Interviewer: The target is pyridoxal phosphate homeostasis protein: MVDIATNLQRVRERIAAAAERVGRDPAEVTLVAVTKTHPPEVIRAAYELGLRHFGENRVEEAAGKVGELPEDITWHMVGHLQSRKAAPAVDLFDIVHSVDRVKLARRLDRFCAARDRTMPVLLEVNVSGEASKYGFPIADRDTLEAAIAEILTLPHVRIEGLMTMAPIVADPEDARPVFRGLRELRDALATRFPQVEWRHLSMGMTDDFEVAIEEGATIVRIGRAIFGPRGTR

The starting nanobody, numbered sequentially along its chain, is: EVQLVESGGGLVQPGGSLTLSCAASGSTHSIWAMAWYRQAPGKKRELVAGIRTVGSYTYMDSVKGRFTISRDNAKNSVYLQMNSLRAEDTAVYYCAAFTPGFPLRSYWGQGTLVTVSS

A model of the two together, with the target as the first chain:
């Protein structure tokens, strides 16, 4: 059995140390425990240790878990979301990190309206070009700003920040320019769209979250460091 | 903007039964889960039982088979039937309601005391 309690303590200490190195309060960083491949029993063990934020990559996998777990969990959609899965996503997730096109935002808006709710979203930005084929390209600022303007017309979707995926690198410091780029983009967009509350930078995962925190991450998405390399069932 | 009122607590002998009620009012359309939590003196607040709008249920292990949560959507109310009560069930019981979001919005009642003693 993976010792989730020890792993979580170590991750929390590393988060705190990274935040303190740059004069930040560790409470500014939300730890989202990524649960892909893990059954509800493993997730419940993490919940009993105080975790309340969990992330899933796939709607259908989340659908098999959410109803089996405590109701005070905040569920994050952190994987690519196909437009055709927007309706079930609205029924399962509290926030979507992976909005990278207006079509998806419009579908989320429609299904949220039908359910009398609003969906907080982060816009996924492709900073490096190497980590993912998804996300608004950072180099195409005009397309991103036009998309933001269009999404702001949607009453049931609320932009709250940005998300990015860094490339896999041998030295986590090599991911720093990606995280800095996202923060600088957020700062520029806040000037252009001051009506948006640019609360969040979702960036940093198991191998690079300390660097991401030093560059301003408010949400880190950690799986392997908590649950081990693979789900134990 | 959601208000929760609990009722039904009291003093009961071991092996006895109580029904707790929780009525929700206000902006109830967006509630997608309601739950009962309890807190004994010196202990952390813990989930006892929960129910989602879509009908799935959650129970803590020590109450399975003894407690039943149910919901009346027309009345925006949730109930906890507690049977075969034990001394260790003594606690203040809180009703909670959750609306989706980040941060997750939670609404809590004032609590109702359940005392199980001979």
């Amino acid at each position: 059995m993976v010792d989730i309690a020890t792993n979580l303590q170590r991750v929390r200490e590393r988060i705190a140390a990274a935040a303190e190195r740059v004069g930040r309060d560790p409470a500014e960083v939300t730890l989202v425990a990524v649960t892909k491949t893990h059954p509800p029993e493993v997730i419940r063990a993490a919940y009993e240790l105080g975790l309340r934020h969990f992330g899933e990559n796939r709607v259908e996998e989340a659908a098999g878990k959410v109803g089996e777990l405590p109701e005070d969990i905040t569920w994050h959609m952190v994987g690519h979301l196909q437009s055709r899965k927007a309706a079930p996503a609205v029924d399962l997730f509290d926030i979507v990190h992976s909005v990278d096109r207006v079509k998806l935002a419009r579908r989320l808006d429609r299904f949220c309206a039908a359910r009398d709710r609003t969906m907080p979203v982060l816009l996924e930005v492709n900073v490096s070009g190497e980590a993912s084929k998804y996300g608004f390209p950072i180099a195409d600022r005009d397309t991103l700003e036009a998309a933001i303007a269009e999404i702001l017309t949607l009453p049931h979707v609320r932009i709250e920040g940005l998300m990015t995926m860094a490339p896999i690198v041998a030295d986590p410091e090599d991911a720093r320019p990606v995280f800095r780029g996202l923060r600088e983009l957020r700062d520029a967009l806040a000037t252009r769209f001051p009506q948006v509350e640019w609360r969040h930078l979702s960036m940093g995962m198991t191998d690079d979250f300390e660097v991401a925190i030093e560059e301003g991450a408010t949400i880190v998405r950690i799986g392997r460091a908590i649950f081990g390399p693979r789900g134990t069932r | 903007e959601v208000q929760l009122v609990e009722s039904g607590g009291g003093l009961v002998q071991p092996g006895g039964s109580l029904t707790l009620s929780c009525a929700a009012s206000g902006s109830t359309h967006s509630i997608w889960a309601m739950a009962w939590y309890r807190q004994a003196p010196g202990k952390k607040r813990e989930l006892v039982a929960g129910i989602r709008t879509v009908g799935s249920y959650t129970y803590m292990d020590s109450v399975k088979g003894r407690f039943t949560i149910s919901r009346d959507n027309a009345k925006n109310s949730v109930y906890l039937q507690m049977n075969s009560l034990r001394a260790e069930d003594t606690a203040v019981y809180y009703c909670a309601a959750f609306t989706p979001g980040f941060p997750l919005r939670s609404y809590w009642g004032q609590g109702t005391l359940v005392t199980v003693s001979s």

Designer: The structures are computed, so every effect on binding is a prediction rather than a measurement.

Interviewer: What does T58Y do in the binder's CDR2?

Designer: Predicted binding is greatly reduced. Thr58 hydrogen-bonds to Glu71 in a target loop, and with tyrosine the binder cannot be placed reliably. The ring may be too large for the space, or hold its hydroxyl too far out.

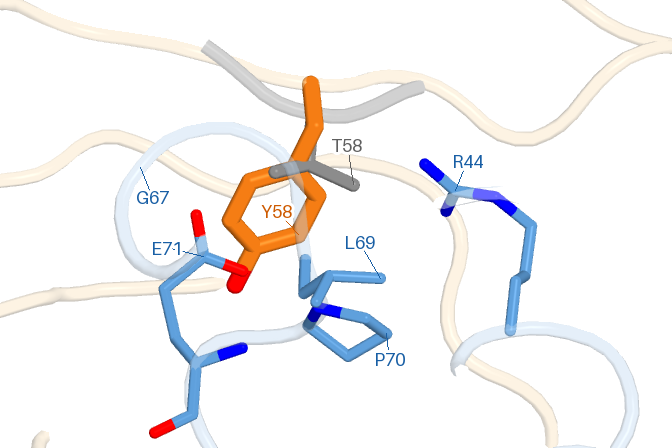
T58Y overlaid on the earlier pose near target Pro70 and Glu71, with the old side chain gray, the new one orange and target residues blue. Only one of the repeated predictions is pictured each time, with dashes for its possible hydrogen bonds; a bond that most other predictions lack is treated as absent in the text.

Interviewer: What about P100N and G101K together in CDR3?

Designer: The pair ranks far worse than the start. Binder Pro100 rests against target Arg117, and the backbone of Gly101 hydrogen-bonds to target Asp94. The variant has no dependable pose. Replacing both proline and glycine could reshape the loop, but their effects cannot be separated here.

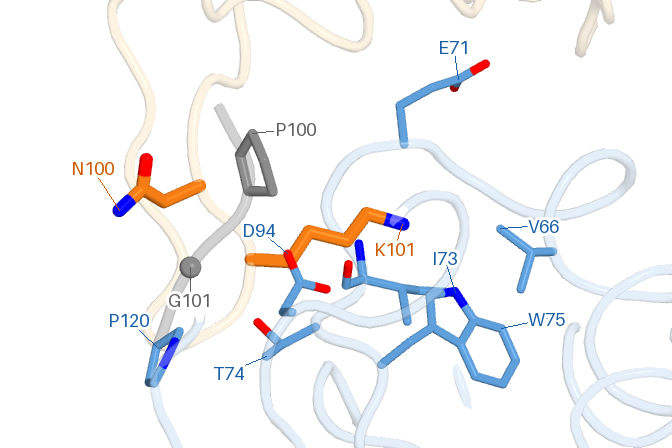
P100N and G101K overlaid on the earlier pose, with target Thr74, Trp75 and Asp94.

Interviewer: And F102L, next along that loop?

Designer: It is computed to be strongly unfavorable. Phe102 nestles among the target's His53, His76, Ile95, His200 and Ile219, all on strands. Leucine gives no convincing complex, which suggests that a smaller hydrophobic side chain cannot stand in for the broad ring.

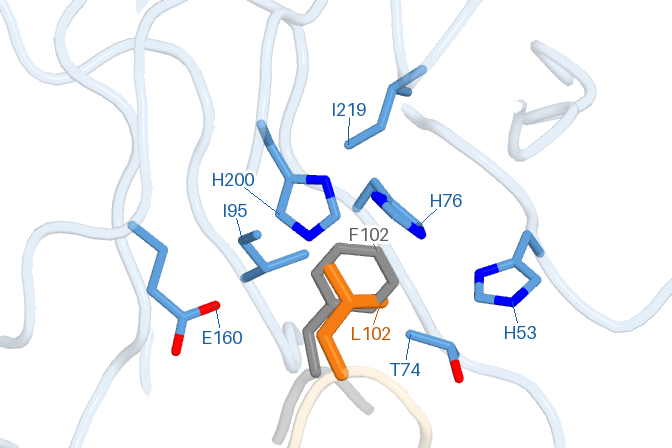
F102L among target His53, His76, Ile95, His200 and Ile219.

Interviewer: How does G101A fare on its own?

Designer: The predicted effect is strongly negative. Glycine's backbone bonds to target Asp94, whereas alanine leaves the binding mode uncertain. Even a methyl group may crowd this spot or disfavor a backbone shape that glycine allows.

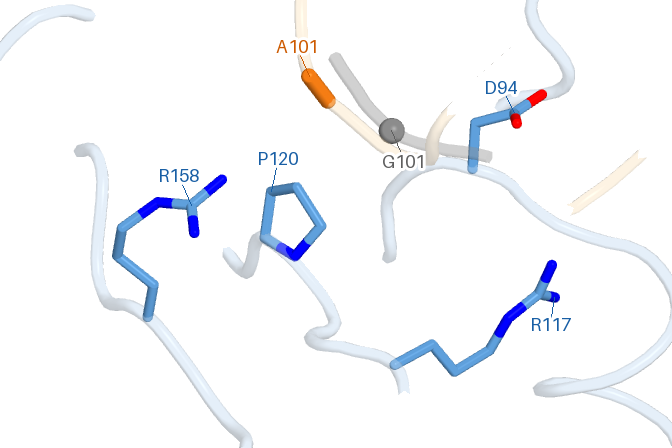
G101A with target Asp94, Arg117, Pro120 and Arg158.

Interviewer: What happens with Y57T in CDR2?

Designer: Predicted binding is greatly improved, and this variant becomes the incumbent, the design that later substitutions build on. Tyr57 only grazes target Gly67, and threonine just brushes Gly67 and Glu71. The neighboring binder residue Thr58, however, gains packing against Glu71. Removing the bulky ring may let CDR2 settle, though these small contact changes do not fully explain so large an effect.

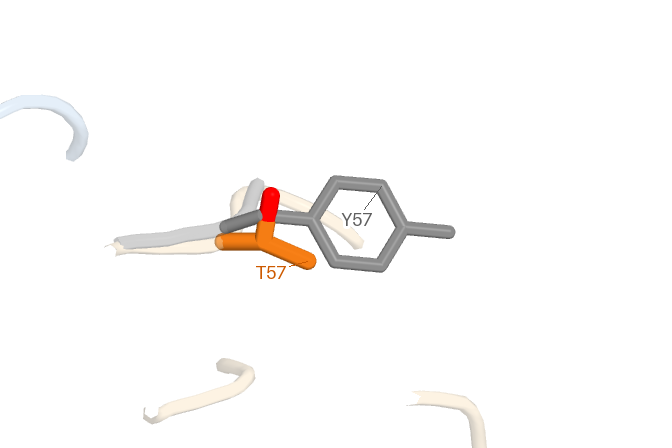
Y57T in the binder, with no target residue near enough to draw.

Interviewer: With Thr57 in place, what does S56T do?

Designer: It is predicted to impair binding severely. Ser56 lies against Gly67 in a target helix, and threonine keeps only a glancing contact. Its extra methyl group may prevent a close approach to the target backbone.

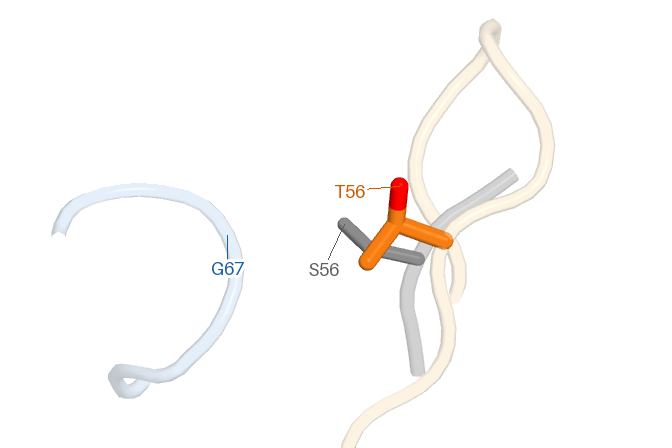
S56T beside target Gly67.

Interviewer: How about L104Y in CDR3?

Designer: That ranks far worse than the incumbent. Leu104 sits against target Asp72, and with tyrosine no reliable arrangement emerges. A long, rigid ring plausibly does not fit where leucine does.

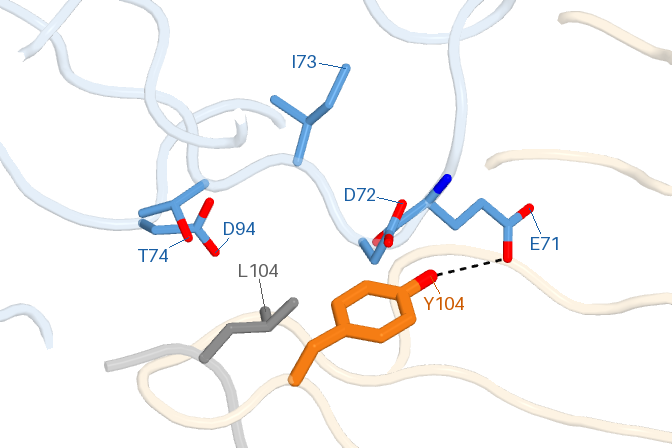
L104Y with target Asp72, Thr74 and Asp94.

Interviewer: Returning to binder position 102, what does F102R give?

Designer: Predicted binding is sharply reduced. Phenylalanine covers the target's patch of histidines and isoleucines, while the arginine variant has no trustworthy pose. Burying a charge there is probably costly. Together with the leucine result, this points to a preference for a large, flat, nonpolar side chain.

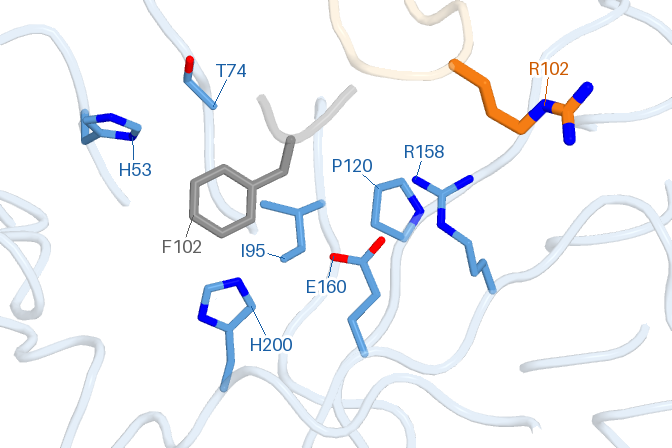
F102R overlaid on the earlier pose near target His53, Ile95, Glu160 and His200.

Interviewer: What comes of combining W32R in CDR1 with S106Q in CDR3?

Designer: The predicted effect is positive, and both substitutions join the incumbent. Trp32 leans on target Asp91, Leu92 and Arg117. Arginine instead forms a salt bridge with target Asp94 and hydrogen-bonds to the backbone of Glu71 and Ile73, chemistry well suited to this acidic surface. Ser106 has no consistent contact, and glutamine only skims target Asp72. Meanwhile, binder Gly101 loses its backbone bond to Asp94. The contacts suggest a larger role for arginine, but no variant isolates either substitution.

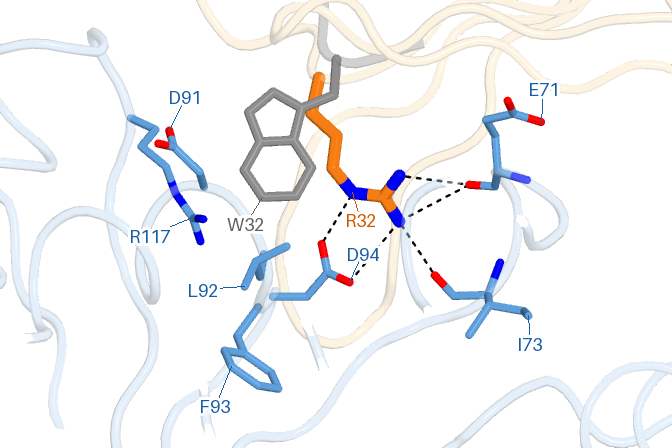
W32R with target Glu71, Ile73, Asp91, Leu92, Asp94 and Arg117.

Interviewer: Where does F98N, in CDR3, rank?

Designer: It ranks worse than the incumbent. Phe98 presses against target Glu71 and Asp72, and asparagine trades that for a hydrogen bond to the Glu71 backbone. Binder Ala35 and Leu47 also pick up contact with Glu71. However, binder Arg52 loses its bonds to the backbone of target Val66 and Leu69, along with its packing against Val66. Those losses seem to outweigh the gains.

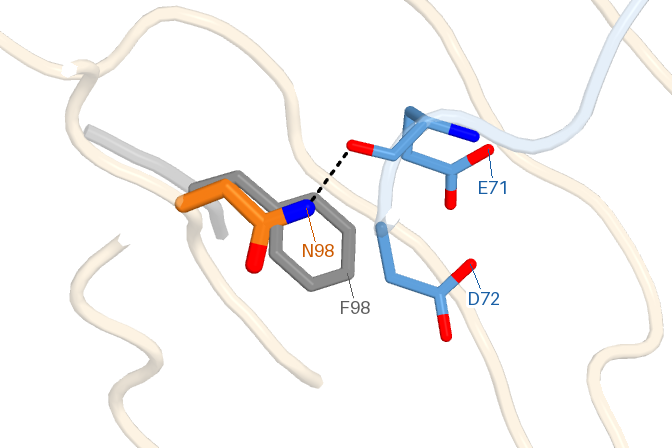
F98N beside target Glu71 and Asp72.

Interviewer: And R52N in CDR2?

Designer: It is computed to be highly unfavorable. Arg52 hydrogen-bonds to the target backbone at Val66 and Leu69 and lies against Val66 and Glu71. Asparagine keeps no lasting contact. It can donate hydrogen bonds too, but is presumably too short to reach.

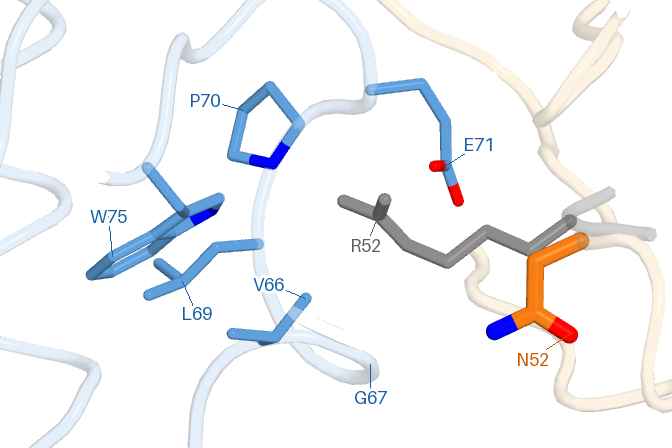
R52N with target Val66, Leu69, Pro70 and Glu71.

Interviewer: What is the effect of T58D?

Designer: Predicted binding is reduced. In the incumbent, Thr58 contacts target Glu68 and Glu71 and hydrogen-bonds to the latter. Aspartate still touches Glu68, but loses the bond and puts a negative charge near Glu71, where repulsion is likely. Given the tyrosine result as well, this position appears to suit a small, neutral hydrogen-bond donor.

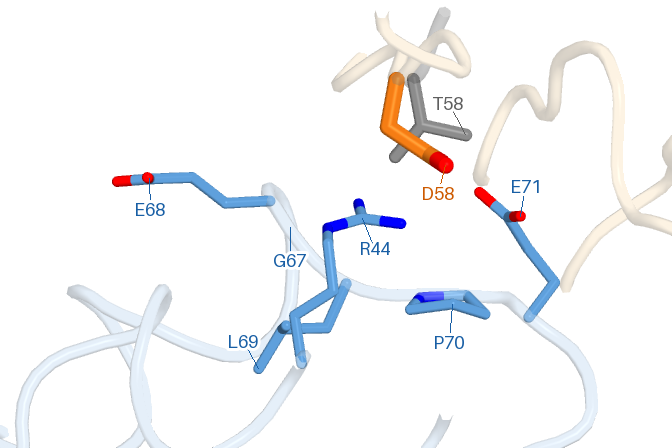
T58D with target Glu68, Leu69, Pro70 and Glu71.

Interviewer: How does F98I compare with the incumbent?

Designer: It is predicted to improve binding and is carried forward. Isoleucine preserves the packing against target Glu71 and Asp72, while binder Leu104 gains contact with target Thr74 and Asp94. A more compact side chain may let CDR3 sit closer, provided it keeps the nonpolar surface that asparagine lacks.

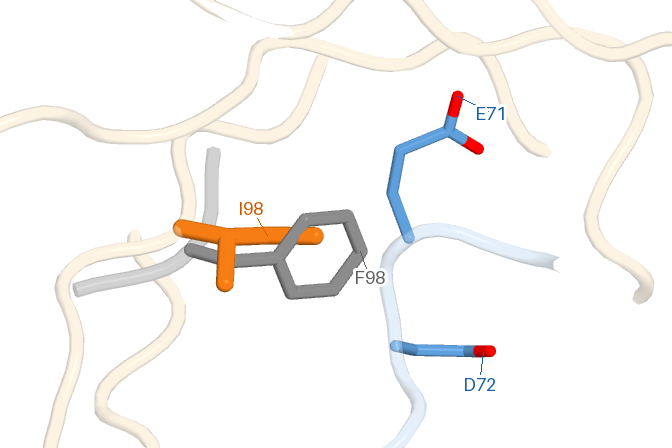
F98I beside target Glu71 and Asp72.

Interviewer: What about R32H together with L104Y?

Designer: The predicted effect is large and negative. In the incumbent, Arg32 pairs with target Asp94 and bonds to the backbone of Glu71 and Ile73, while Leu104 rests on target Asp72, Thr74 and Asp94. The variant's placement is too uncertain to assign contacts. L104Y alone ranks far worse in an earlier background and could account for this, so histidine's own effect is unknown.

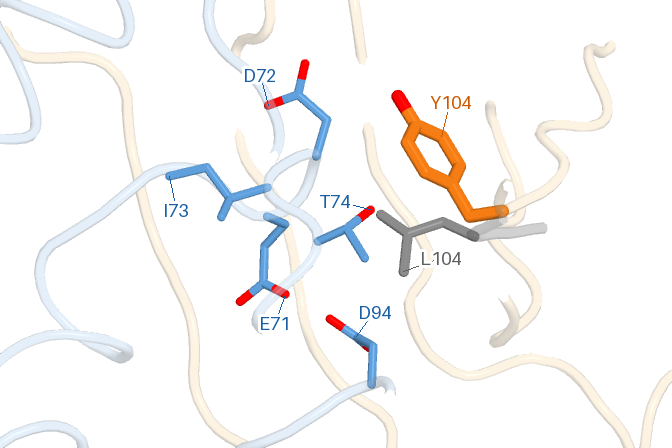
L104Y with target Glu71, Asp72, Ile73, Thr74 and Asp94.

Interviewer: Which design ranks best overall?

Designer: The one carrying W32R, Y57T, F98I and S106Q. It ranks far better than the start, and its interface is modeled with confidence. Its sequence is: EVQLVESGGGLVQPGGSLTLSCAASGSTHSIRAMAWYRQAPGKKRELVAGIRTVGSTTYMDSVKGRFTISRDNAKNSVYLQMNSLRAEDTAVYYCAAITPGFPLRQYWGQGTLVTVSS

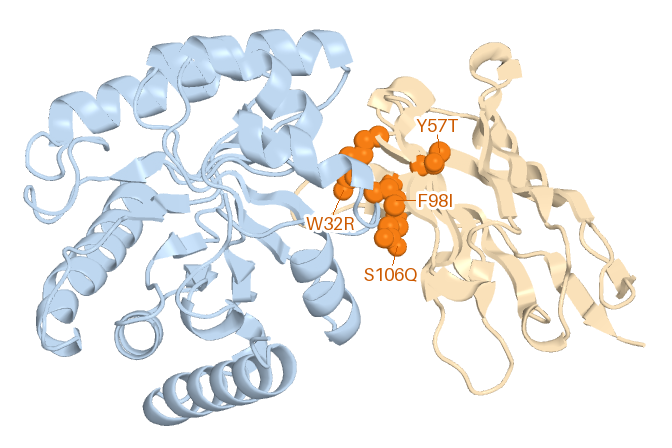
The whole final complex, with the target pale blue, the binder pale orange and side chains that differ from the start as orange spheres.

Interviewer: What does this target want from a binder?

Designer: The predictions favor a close fit around the target's acidic stretch from Val66 to Asp72, with Glu71 as the hub. On the binder, that means a long arginine at 52 to reach the target backbone, a small serine at 56 against Gly67, and threonine at 58 to bond with Glu71. Threonine is preferred over tyrosine at 57, and isoleucine over phenylalanine or asparagine at 98. Arginine at 32 links the same target loop to Asp94, although its benefit is seen only alongside Gln106.

They also favor an aromatic anchor, binder Phe102, on the target's strand histidines and isoleucines, with glycine at 101 and leucine at 104 on either side. They disfavor added bulk at binder positions 56, 58, 101 and 104, a negative charge beside target Glu71, a short replacement for Arg52, and leucine or arginine in place of the Phe102 ring.